# Fitting a nanobody to a CoA-binding domain

How can a binder grip a surface that mixes greasy side chains with hydroxyls and exposed backbone? Covering the former displaces water favorably, but burying the latter is costly without hydrogen-bond partners. That is the problem posed by this CoA-binding domain-containing protein from Desulfovibrionales.

Target: MIFDESMREALVEAKVIAIIGAKDKAGQPVNMVGTYLIDQGYTVIPVHPIRQNVWGLTTYKSIADIPVHVDIVNVFRASQYCSAHADEVLALKHKPKMFWMQSGIRSQEAGEKLAANGIAVVENKCIMVEHSRLGLENK

Starting nanobody: DVQLVESGGGVVQPGGSLRLSCVASGYTFRINVMGWYRQAPGKEREKVAHIQRTGFATYADSAKGRFTISRDESKNTVYLQMNSLRPEDTAAYYCRAYLGSISRNYWGQGTLVTVSS

The two are predicted to dock like this:
């Protein structure tokens, strides 16, 4: 469980957000969230094993390929894949401060190993909804 | 709609420099990503560089260390500073804008860069 103030602090301090499972087709939730975050002043880095040029951006096959430090890893993958993505995060030289599983996505296994390594975990929440709810939206 | 107008192309000798500009007009406040692409005769269009609203830039391998993309939000303009130009950089250079709200790409008509002695 994460408190609102911890979530707010992470969102205010974050500069770079990687989105695992990124897609840019209109009407898809991940597209809405990704473009919202870009509009709100985050540097967004799309990650997908197959897709390229998501949002017109270089799209990486794995978070390990991203050439800059990532503050938040935001996951749009089915719950069963989250433990493997947690392992990818733990293998990074410079670990993110937060691992965020989107609405309907939960993994106890991912959460436990990330928390054991000092990484904050959010599950079953939409980062766009929480960012707006916490009063952080730019106008 | 978004309209993109490129300028700054021309003929330059190898080792020379050029600065391309692309001015966006219309619904520019909705542009998430801007970038430059190029197409040499007989080749497919390829990415050169792109830049997010935050100023975060990414380059193709062929452009790294020689080209710099930058963005001036107050003028709705993106630039490509091209240094140490080579004959293989000869191409039509196109500006691109991506609008995520409608998942739409917009392209300029291009500006020609010729690098020859």
């Amino acid at each position: 469980m994460i408190f609102d103030e911890s979530m707010r602090e992470a969102l205010v301090e974050a500069k770079v957000i990687a989105i695992i499972g990124a897609k840019d087709k209109a009407g898809q939730p991940v597209n809405m969230v990704g473009t919202y975050l870009i509009d709100q002043g985050y540097t967004v880095i799309p990650v997908h094993p197959i897709r390229q040029n998501v949002w017109g951006l270089t799209t990486y096959k794995s978070i390990a390929d991203i050439p800059v430090h990532v503050d938040i890893v935001n996951v749009f993958r089915a719950s069963q894949y989250c433990s493997a993505h947690a392992d990818e995060v733990l293998a990074l030289k410079h670990k993110p401060k937060m691992f965020w599983m989107q609405s309907g996505i939960r993994s106890q296994e991912a959460g436990e190993k990330l928390a054991a390594n000092g990484i904050a975990v959010v599950e079953n929440k939409c980062i766009m909804v929480e960012h707006s709810r916490l009063g952080l939206e730019n106008k | 709609d978004v309209q993109l107008v490129e300028s700054g192309g021309g003929v330059v000798q190898p080792g020379g420099s050029l600065r391309l500009s692309c001015v966006a007009s219309g619904y520019t406040f909705r542009i998430n990503v801007m970038g430059w692409y190029r197409q040499a005769p007989g080749k497919e269009r390829e990415k050169v560089a792109h830049i997010q609203r935050t100023g975060f830039a990414t380059y193709a391998d062929s452009a790294k260390g020689r080209f710099t993309i930058s963005r001036d939000e107050s003028k709705n303009t993106v630039y490509l500073q091209m240094n140490s130009l080579r004959p293989e950089d000869t191409a039509a250079y196109y500006c691109r804008a991506y609008l995520g709200s409608i998942s739409r790409n917009y392209w300029g008509q291009g500006t020609l860069v010729t690098v020859s002695s």

The site spans a helix (T35, I38, D39), a strand (T43 to I45) and a loop (W55 to Y60). Every structure and binding effect here is computed, and none is measured. Numbering is sequential along each chain, not an antibody scheme. Mutations are always in the binder, and each trial is compared with the working design, the best so far.

## Trial 1

Q: Rank H50W+T54D against the starting design: which binds more strongly?

A: The starting design, by a wide predicted margin. In CDR2, H50 lies against target L57 and hydrogen-bonds to target T58, while T54 hydrogen-bonds to target T43. The variant has no reliable pose. Added bulk or added charge could be responsible.

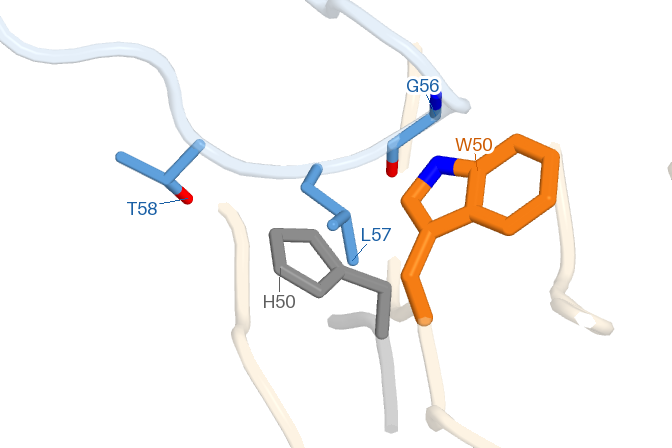
H50W near target G56, L57 and T58, with the old side chain gray, the new orange and target residues blue. Each close-up shows one of several predicted models, with close polar atoms joined by dashes; the text counts only contacts that most of the models share.

## Trial 2

Q: Would dropping Y98L from consideration mean missing a better binder?

A: No, predicted binding declines. Y98 in CDR3 rests on target W55, and leucine leaves the pose uncertain. A flat ring may suit that tryptophan better than a branched chain.

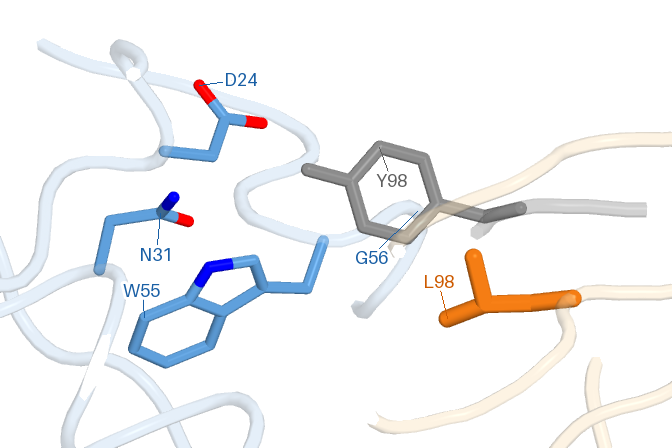
Y98L with target D24, N31, W55 and G56.

## Trial 3

Q: Is Q52W+F56K predicted to be the better binder?

A: No, far worse, with no dependable pose. In CDR2, Q52 fits against target T43 and L57 and hydrogen-bonds to the V44 backbone; F56 covers target T43 and V68. The pair removes an amide and puts charge beside a greasy patch, and either could hurt.

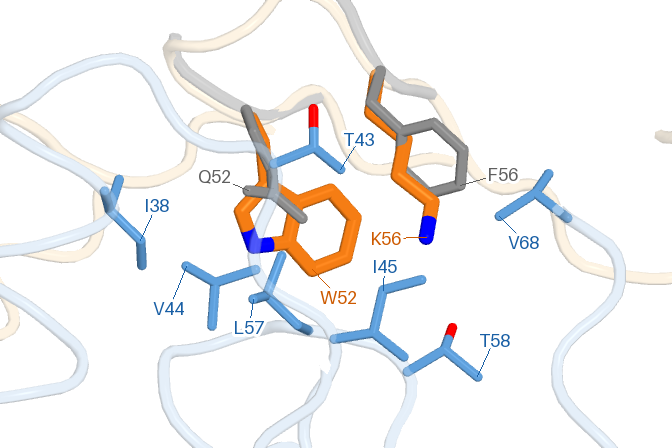
Q52W+F56K laid onto the earlier pose, with target I38, T43 to I45, L57, T58 and V68.

## Trial 4

Q: Is G100A+I102L harmful or helpful?

A: Helpful, by prediction, and both CDR3 mutations join the working design. G100 only grazes target N31 and T35, whereas alanine settles against I38. Position 102 makes no lasting contact either way. Binder R96 gains hydrogen bonds to the target backbone at W55 and G56, and binder T58 gains one to target T58. The new methyl plausibly helps, but neither mutation is tested alone.

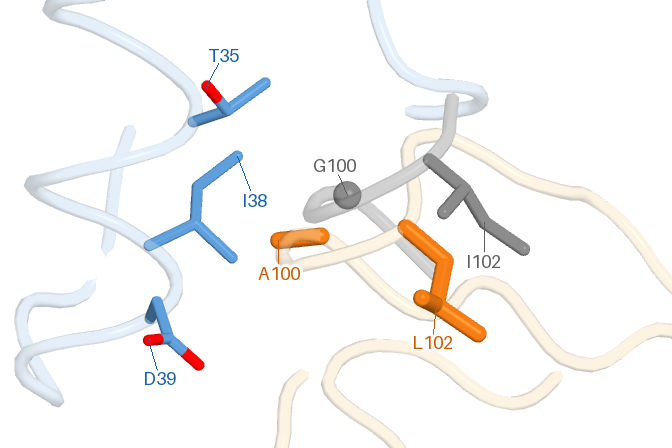
G100A+I102L near target T35, I38 and D39, with the old binder laid onto the new pose.

## Trial 5

Q: What's the verdict on S103T?

A: Favorable: predicted binding improves, and it is kept. This CDR3 serine merely brushes target T35, while threonine sits against it. The extra methyl probably fills a small gap without sacrificing the hydroxyl.

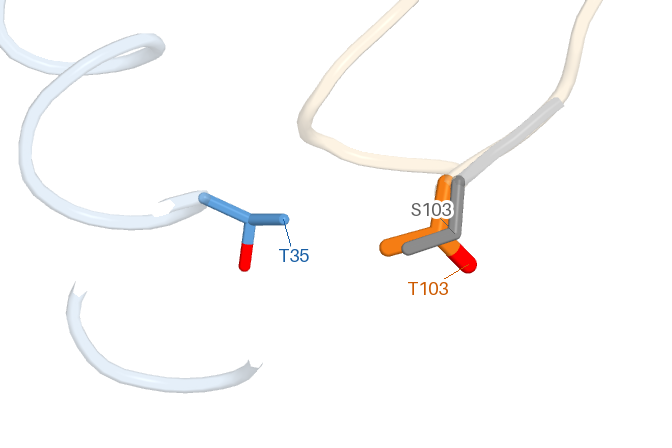
S103T beside target T35.

## Trial 6

Q: Which ranks higher, T58D or the working design?

A: The working design is expected to bind more strongly. Binder T58, in CDR2, touches and hydrogen-bonds to target T58. Aspartate does likewise and adds a bond to target Y60, but binder T103 loses its contact with target T35. Stripping water from a carboxylate may cost more than the bond repays.

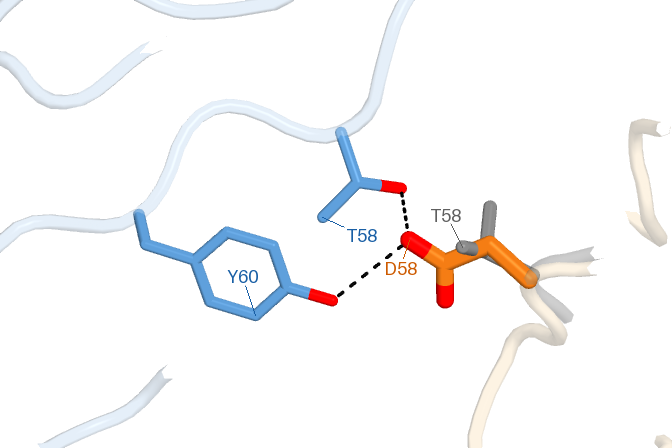
Binder T58D with target T58 and Y60.

## Trial 7

Q: Would skipping Q52E mean overlooking a better binder?

A: No, predicted binding falls sharply. The pose changes: glutamate hydrogen-bonds to target T58, abandoning glutamine's contacts with target T43 and the V44 backbone. Although similar in shape, glutamate is charged and cannot donate a hydrogen bond, which may explain the shift.

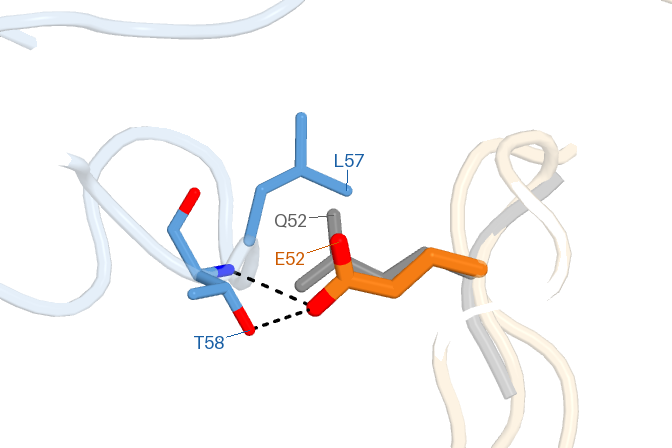
Q52E near target L57 and T58, with the old binder laid onto the new pose.

## Trial 8

Q: Is H50N predicted to bind better?

A: No, much worse. Asparagine bonds to the backbone of target G56 but gives up histidine's contacts with L57 and T58. Binder T103 also leaves target T35. A small, strongly polar amide may be a poor neighbor for the target's leucine.

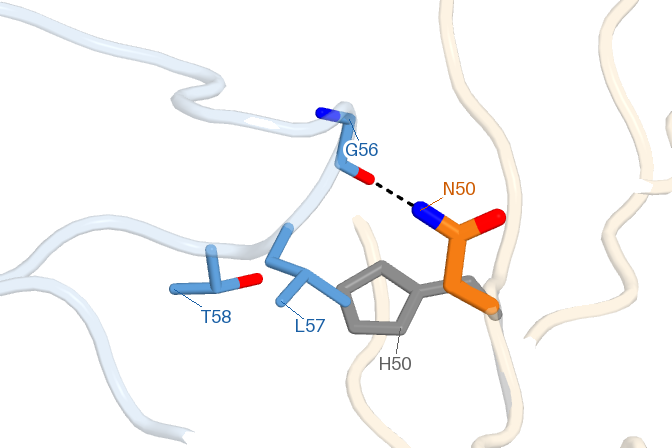
H50N with target G56, L57 and T58.

## Trial 9

Q: Does R30H harm or help?

A: It harms predicted binding. R30 in CDR1 forms a salt bridge with target D39 and hydrogen-bonds to its backbone. Histidine, shorter and mostly neutral, holds no stable contact, so reach and charge probably matter.

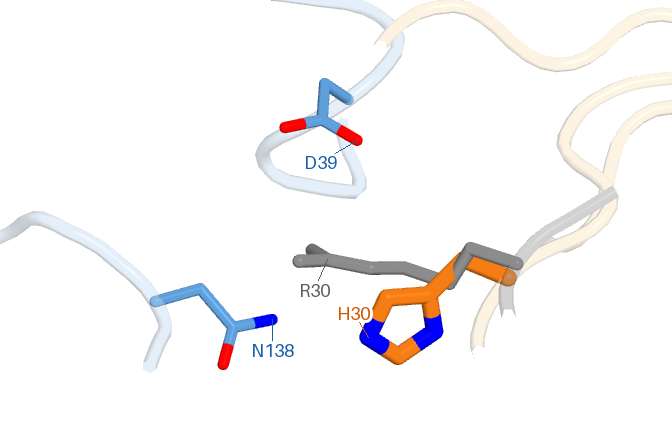
R30H near target D39 and N138.

## Trial 10

Q: What's the verdict on F29S?

A: Favorable, with stronger predicted binding, so it enters the working design. Neither residue at this CDR1 position engages the target consistently, and the contacts do not explain the gain.

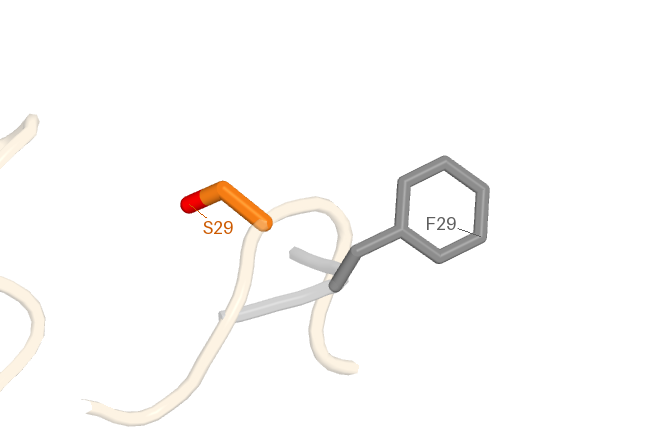
F29S, with no target residue close enough to draw.

## Trial 11

Q: Rank Q52I against the working design: which binds more strongly?

A: The working design, by far, in the prediction. Isoleucine yields no trustworthy pose. It offers a nonpolar surface for target L57 but cannot replace glutamine's hydrogen bond to the V44 backbone, suggesting that greasiness alone is insufficient.

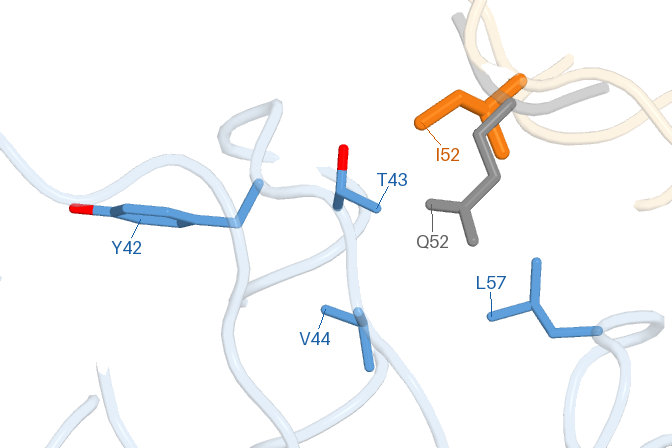
Q52I with target Y42, T43, V44 and L57.

## Trial 12

Q: Would leaving out F56Y mean losing a better binder?

A: No, modelled binding weakens. Tyrosine keeps phenylalanine's contacts with target T43, I45 and V68 and adds a hydrogen bond to Y60. Partly burying the hydroxyl may carry a cost, though the contacts show no clear cause.

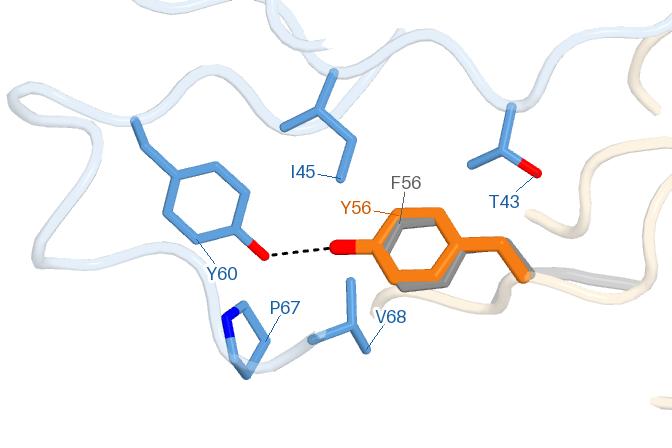
F56Y among target T43, I45, Y60, P67 and V68.

## Trial 13

Q: Is H50V predicted to be the better binder?

A: Yes, and it is carried forward. By now H50 rests on target L57 without its earlier hydrogen bonds, and valine only skims G56 and L57. The gain may come from removing an unpaired polar group. A preference for something compact and nonpolar would also fit the asparagine and tryptophan results.

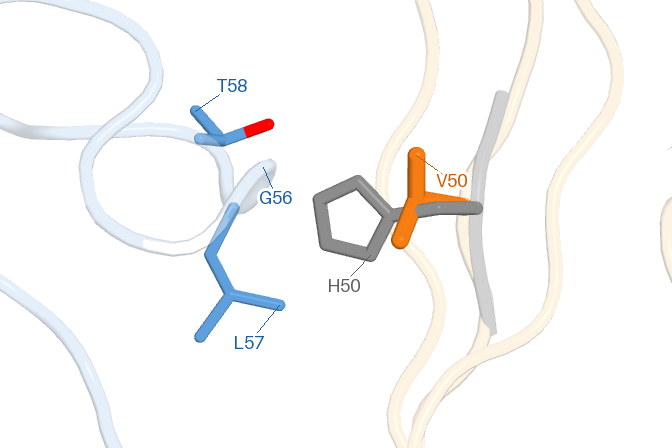
H50V with target G56, L57 and T58.

## Trial 14

Q: With V50 in place, is T58D harmful or helpful?

A: Very harmful, the prediction says. Aspartate still touches target T58 but loses threonine's hydrogen bond, and the binder's framework K47 bonds to that residue instead. A poorly paired carboxylate could explain why the penalty exceeds that in trial 6.

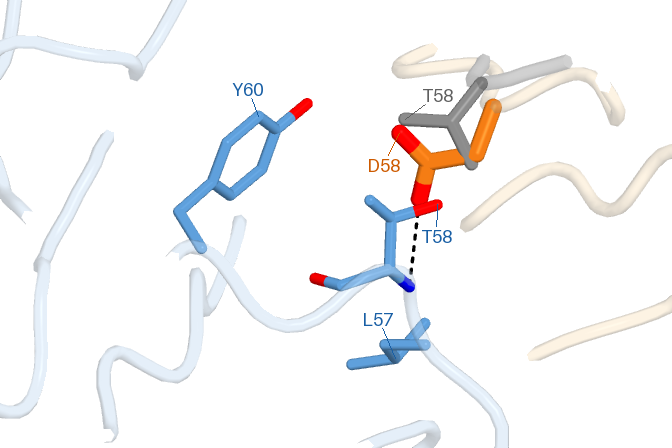
Binder T58D with target L57, T58 and Y60.

## Trial 15

Q: What's the verdict on R30S?

A: Unfavorable, with weaker predicted binding. R30 now makes only glancing contact with target D39, N138 and K139, and serine makes none that persists. As with histidine, losing a positive charge near D39 may matter, even without a steady salt bridge.

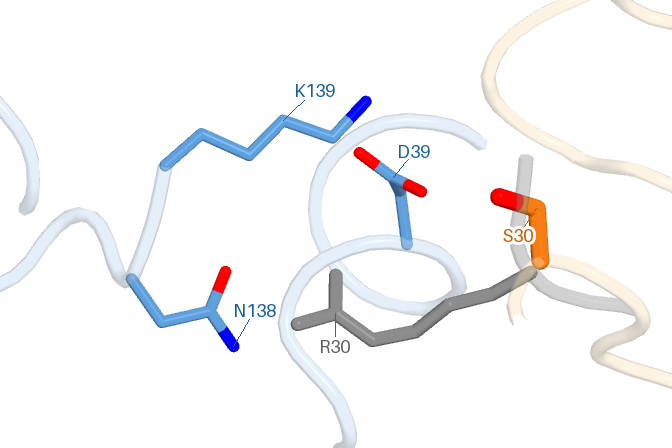
R30S near target D39, N138 and K139.

## Trial 16

Q: Which ranks higher, F56L or the working design?

A: The working design is predicted to bind more tightly. Leucine retains target T43 and I45 but no longer reaches V68, and binder T54 loses its packing against target T43. Together with the tyrosine result, this suggests that the patch favors a full, nonpolar ring.

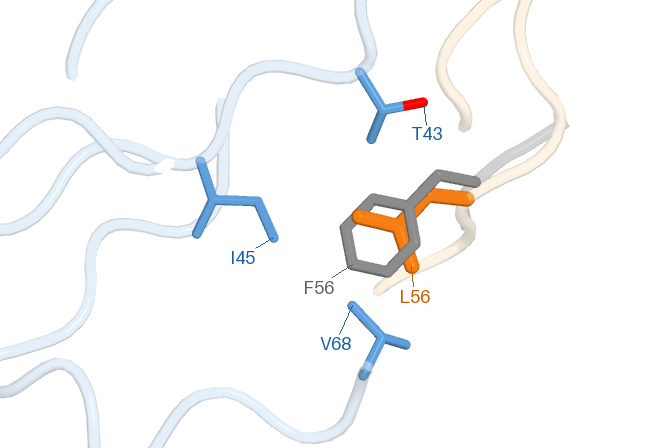
F56L with target T43, I45 and V68.

## Trial 17

Q: Would discarding Q52Y+R53Y mean missing a better binder?

A: No, predicted binding drops steeply and no convincing pose emerges. R53 in CDR2, initially salt-bridged to target D39, has no regular contact by now, whereas Q52 still bonds to the target's V44 backbone. Losing glutamine is the likelier cause, given trials 7 and 11, but the mutations are not separated.

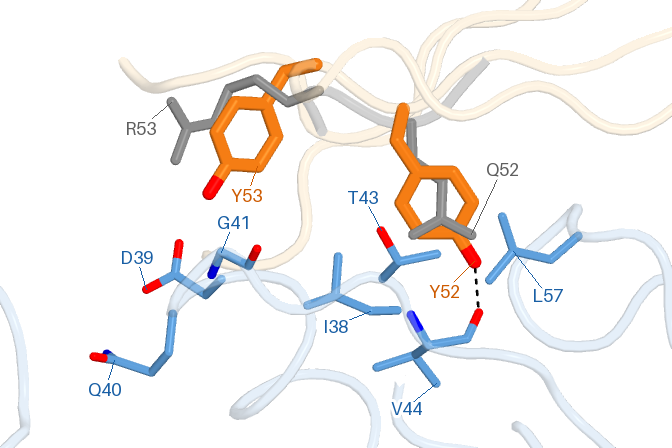
Q52Y+R53Y with target I38 to G41, T43, V44 and L57.

## Trial 18

Q: Is R30Y+T103Y predicted to bind better?

A: No, worse. Y103 leans on target T35 and hydrogen-bonds to it, where threonine now makes only light contact. Y30 loses arginine's fleeting contacts around target D39. Other replacements of R30 also hurt, so the effect of Y103 itself remains unknown.

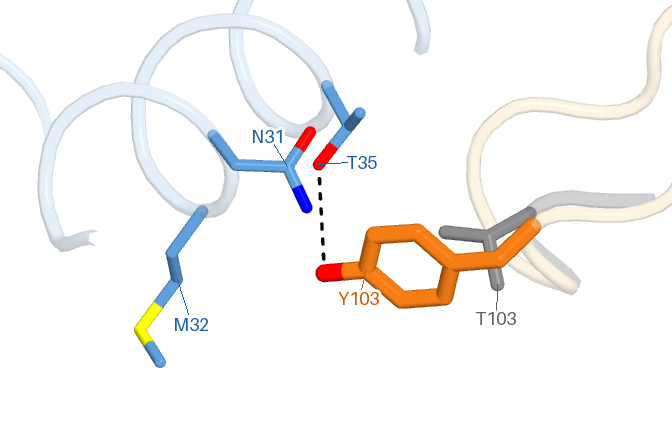
T103Y with target N31, M32 and T35.

## What this target wants

The best design carries F29S+H50V+G100A+I102L+S103T. It is predicted to bind far better than the start, with a confidently modelled interface.

Final nanobody: DVQLVESGGGVVQPGGSLRLSCVASGYTSRINVMGWYRQAPGKEREKVAVIQRTGFATYADSAKGRFTISRDESKNTVYLQMNSLRPEDTAAYYCRAYLASLTRNYWGQGTLVTVSS

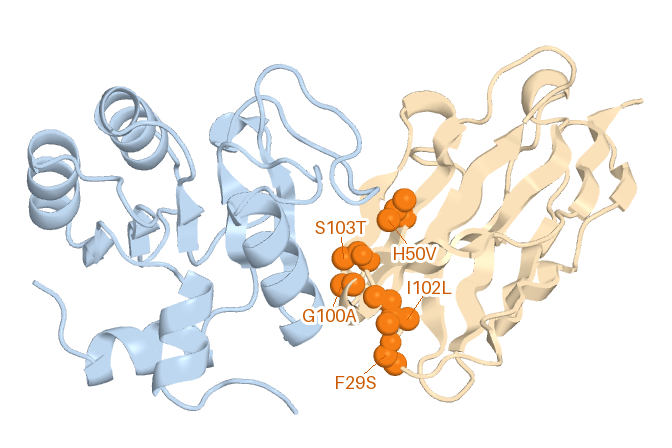
The final complex, with the target pale blue, the binder pale orange and side chains that differ from the start as orange spheres.

The predictions favor a CDR2 fitted to the target's strand and neighboring loop: glutamine at 52 for the V44 backbone, phenylalanine at 56 over T43, I45 and V68, and neutral threonines at 54 and 58 bonded to target T43 and T58. Beside target L57, they prefer compact valine at 50.

Against the target's helix, the favored design places alanine at 100 and threonine at 103. Binder N32 bonds to the backbone of target I38 and R96 to that of W55, while V33 covers target L57 and K47 bonds to target N53. Arginine at 30, tyrosine at 98 and serine at 29 are also preferred, despite lacking steady contacts in the final model.

The predictions argue against replacing Q52, against a carboxylate at 58 or asparagine at 50, and against shrinking F56 or making it polar. An extra hydrogen bond is not enough to justify a mutation: those made to target Y60 come with weaker predicted binding.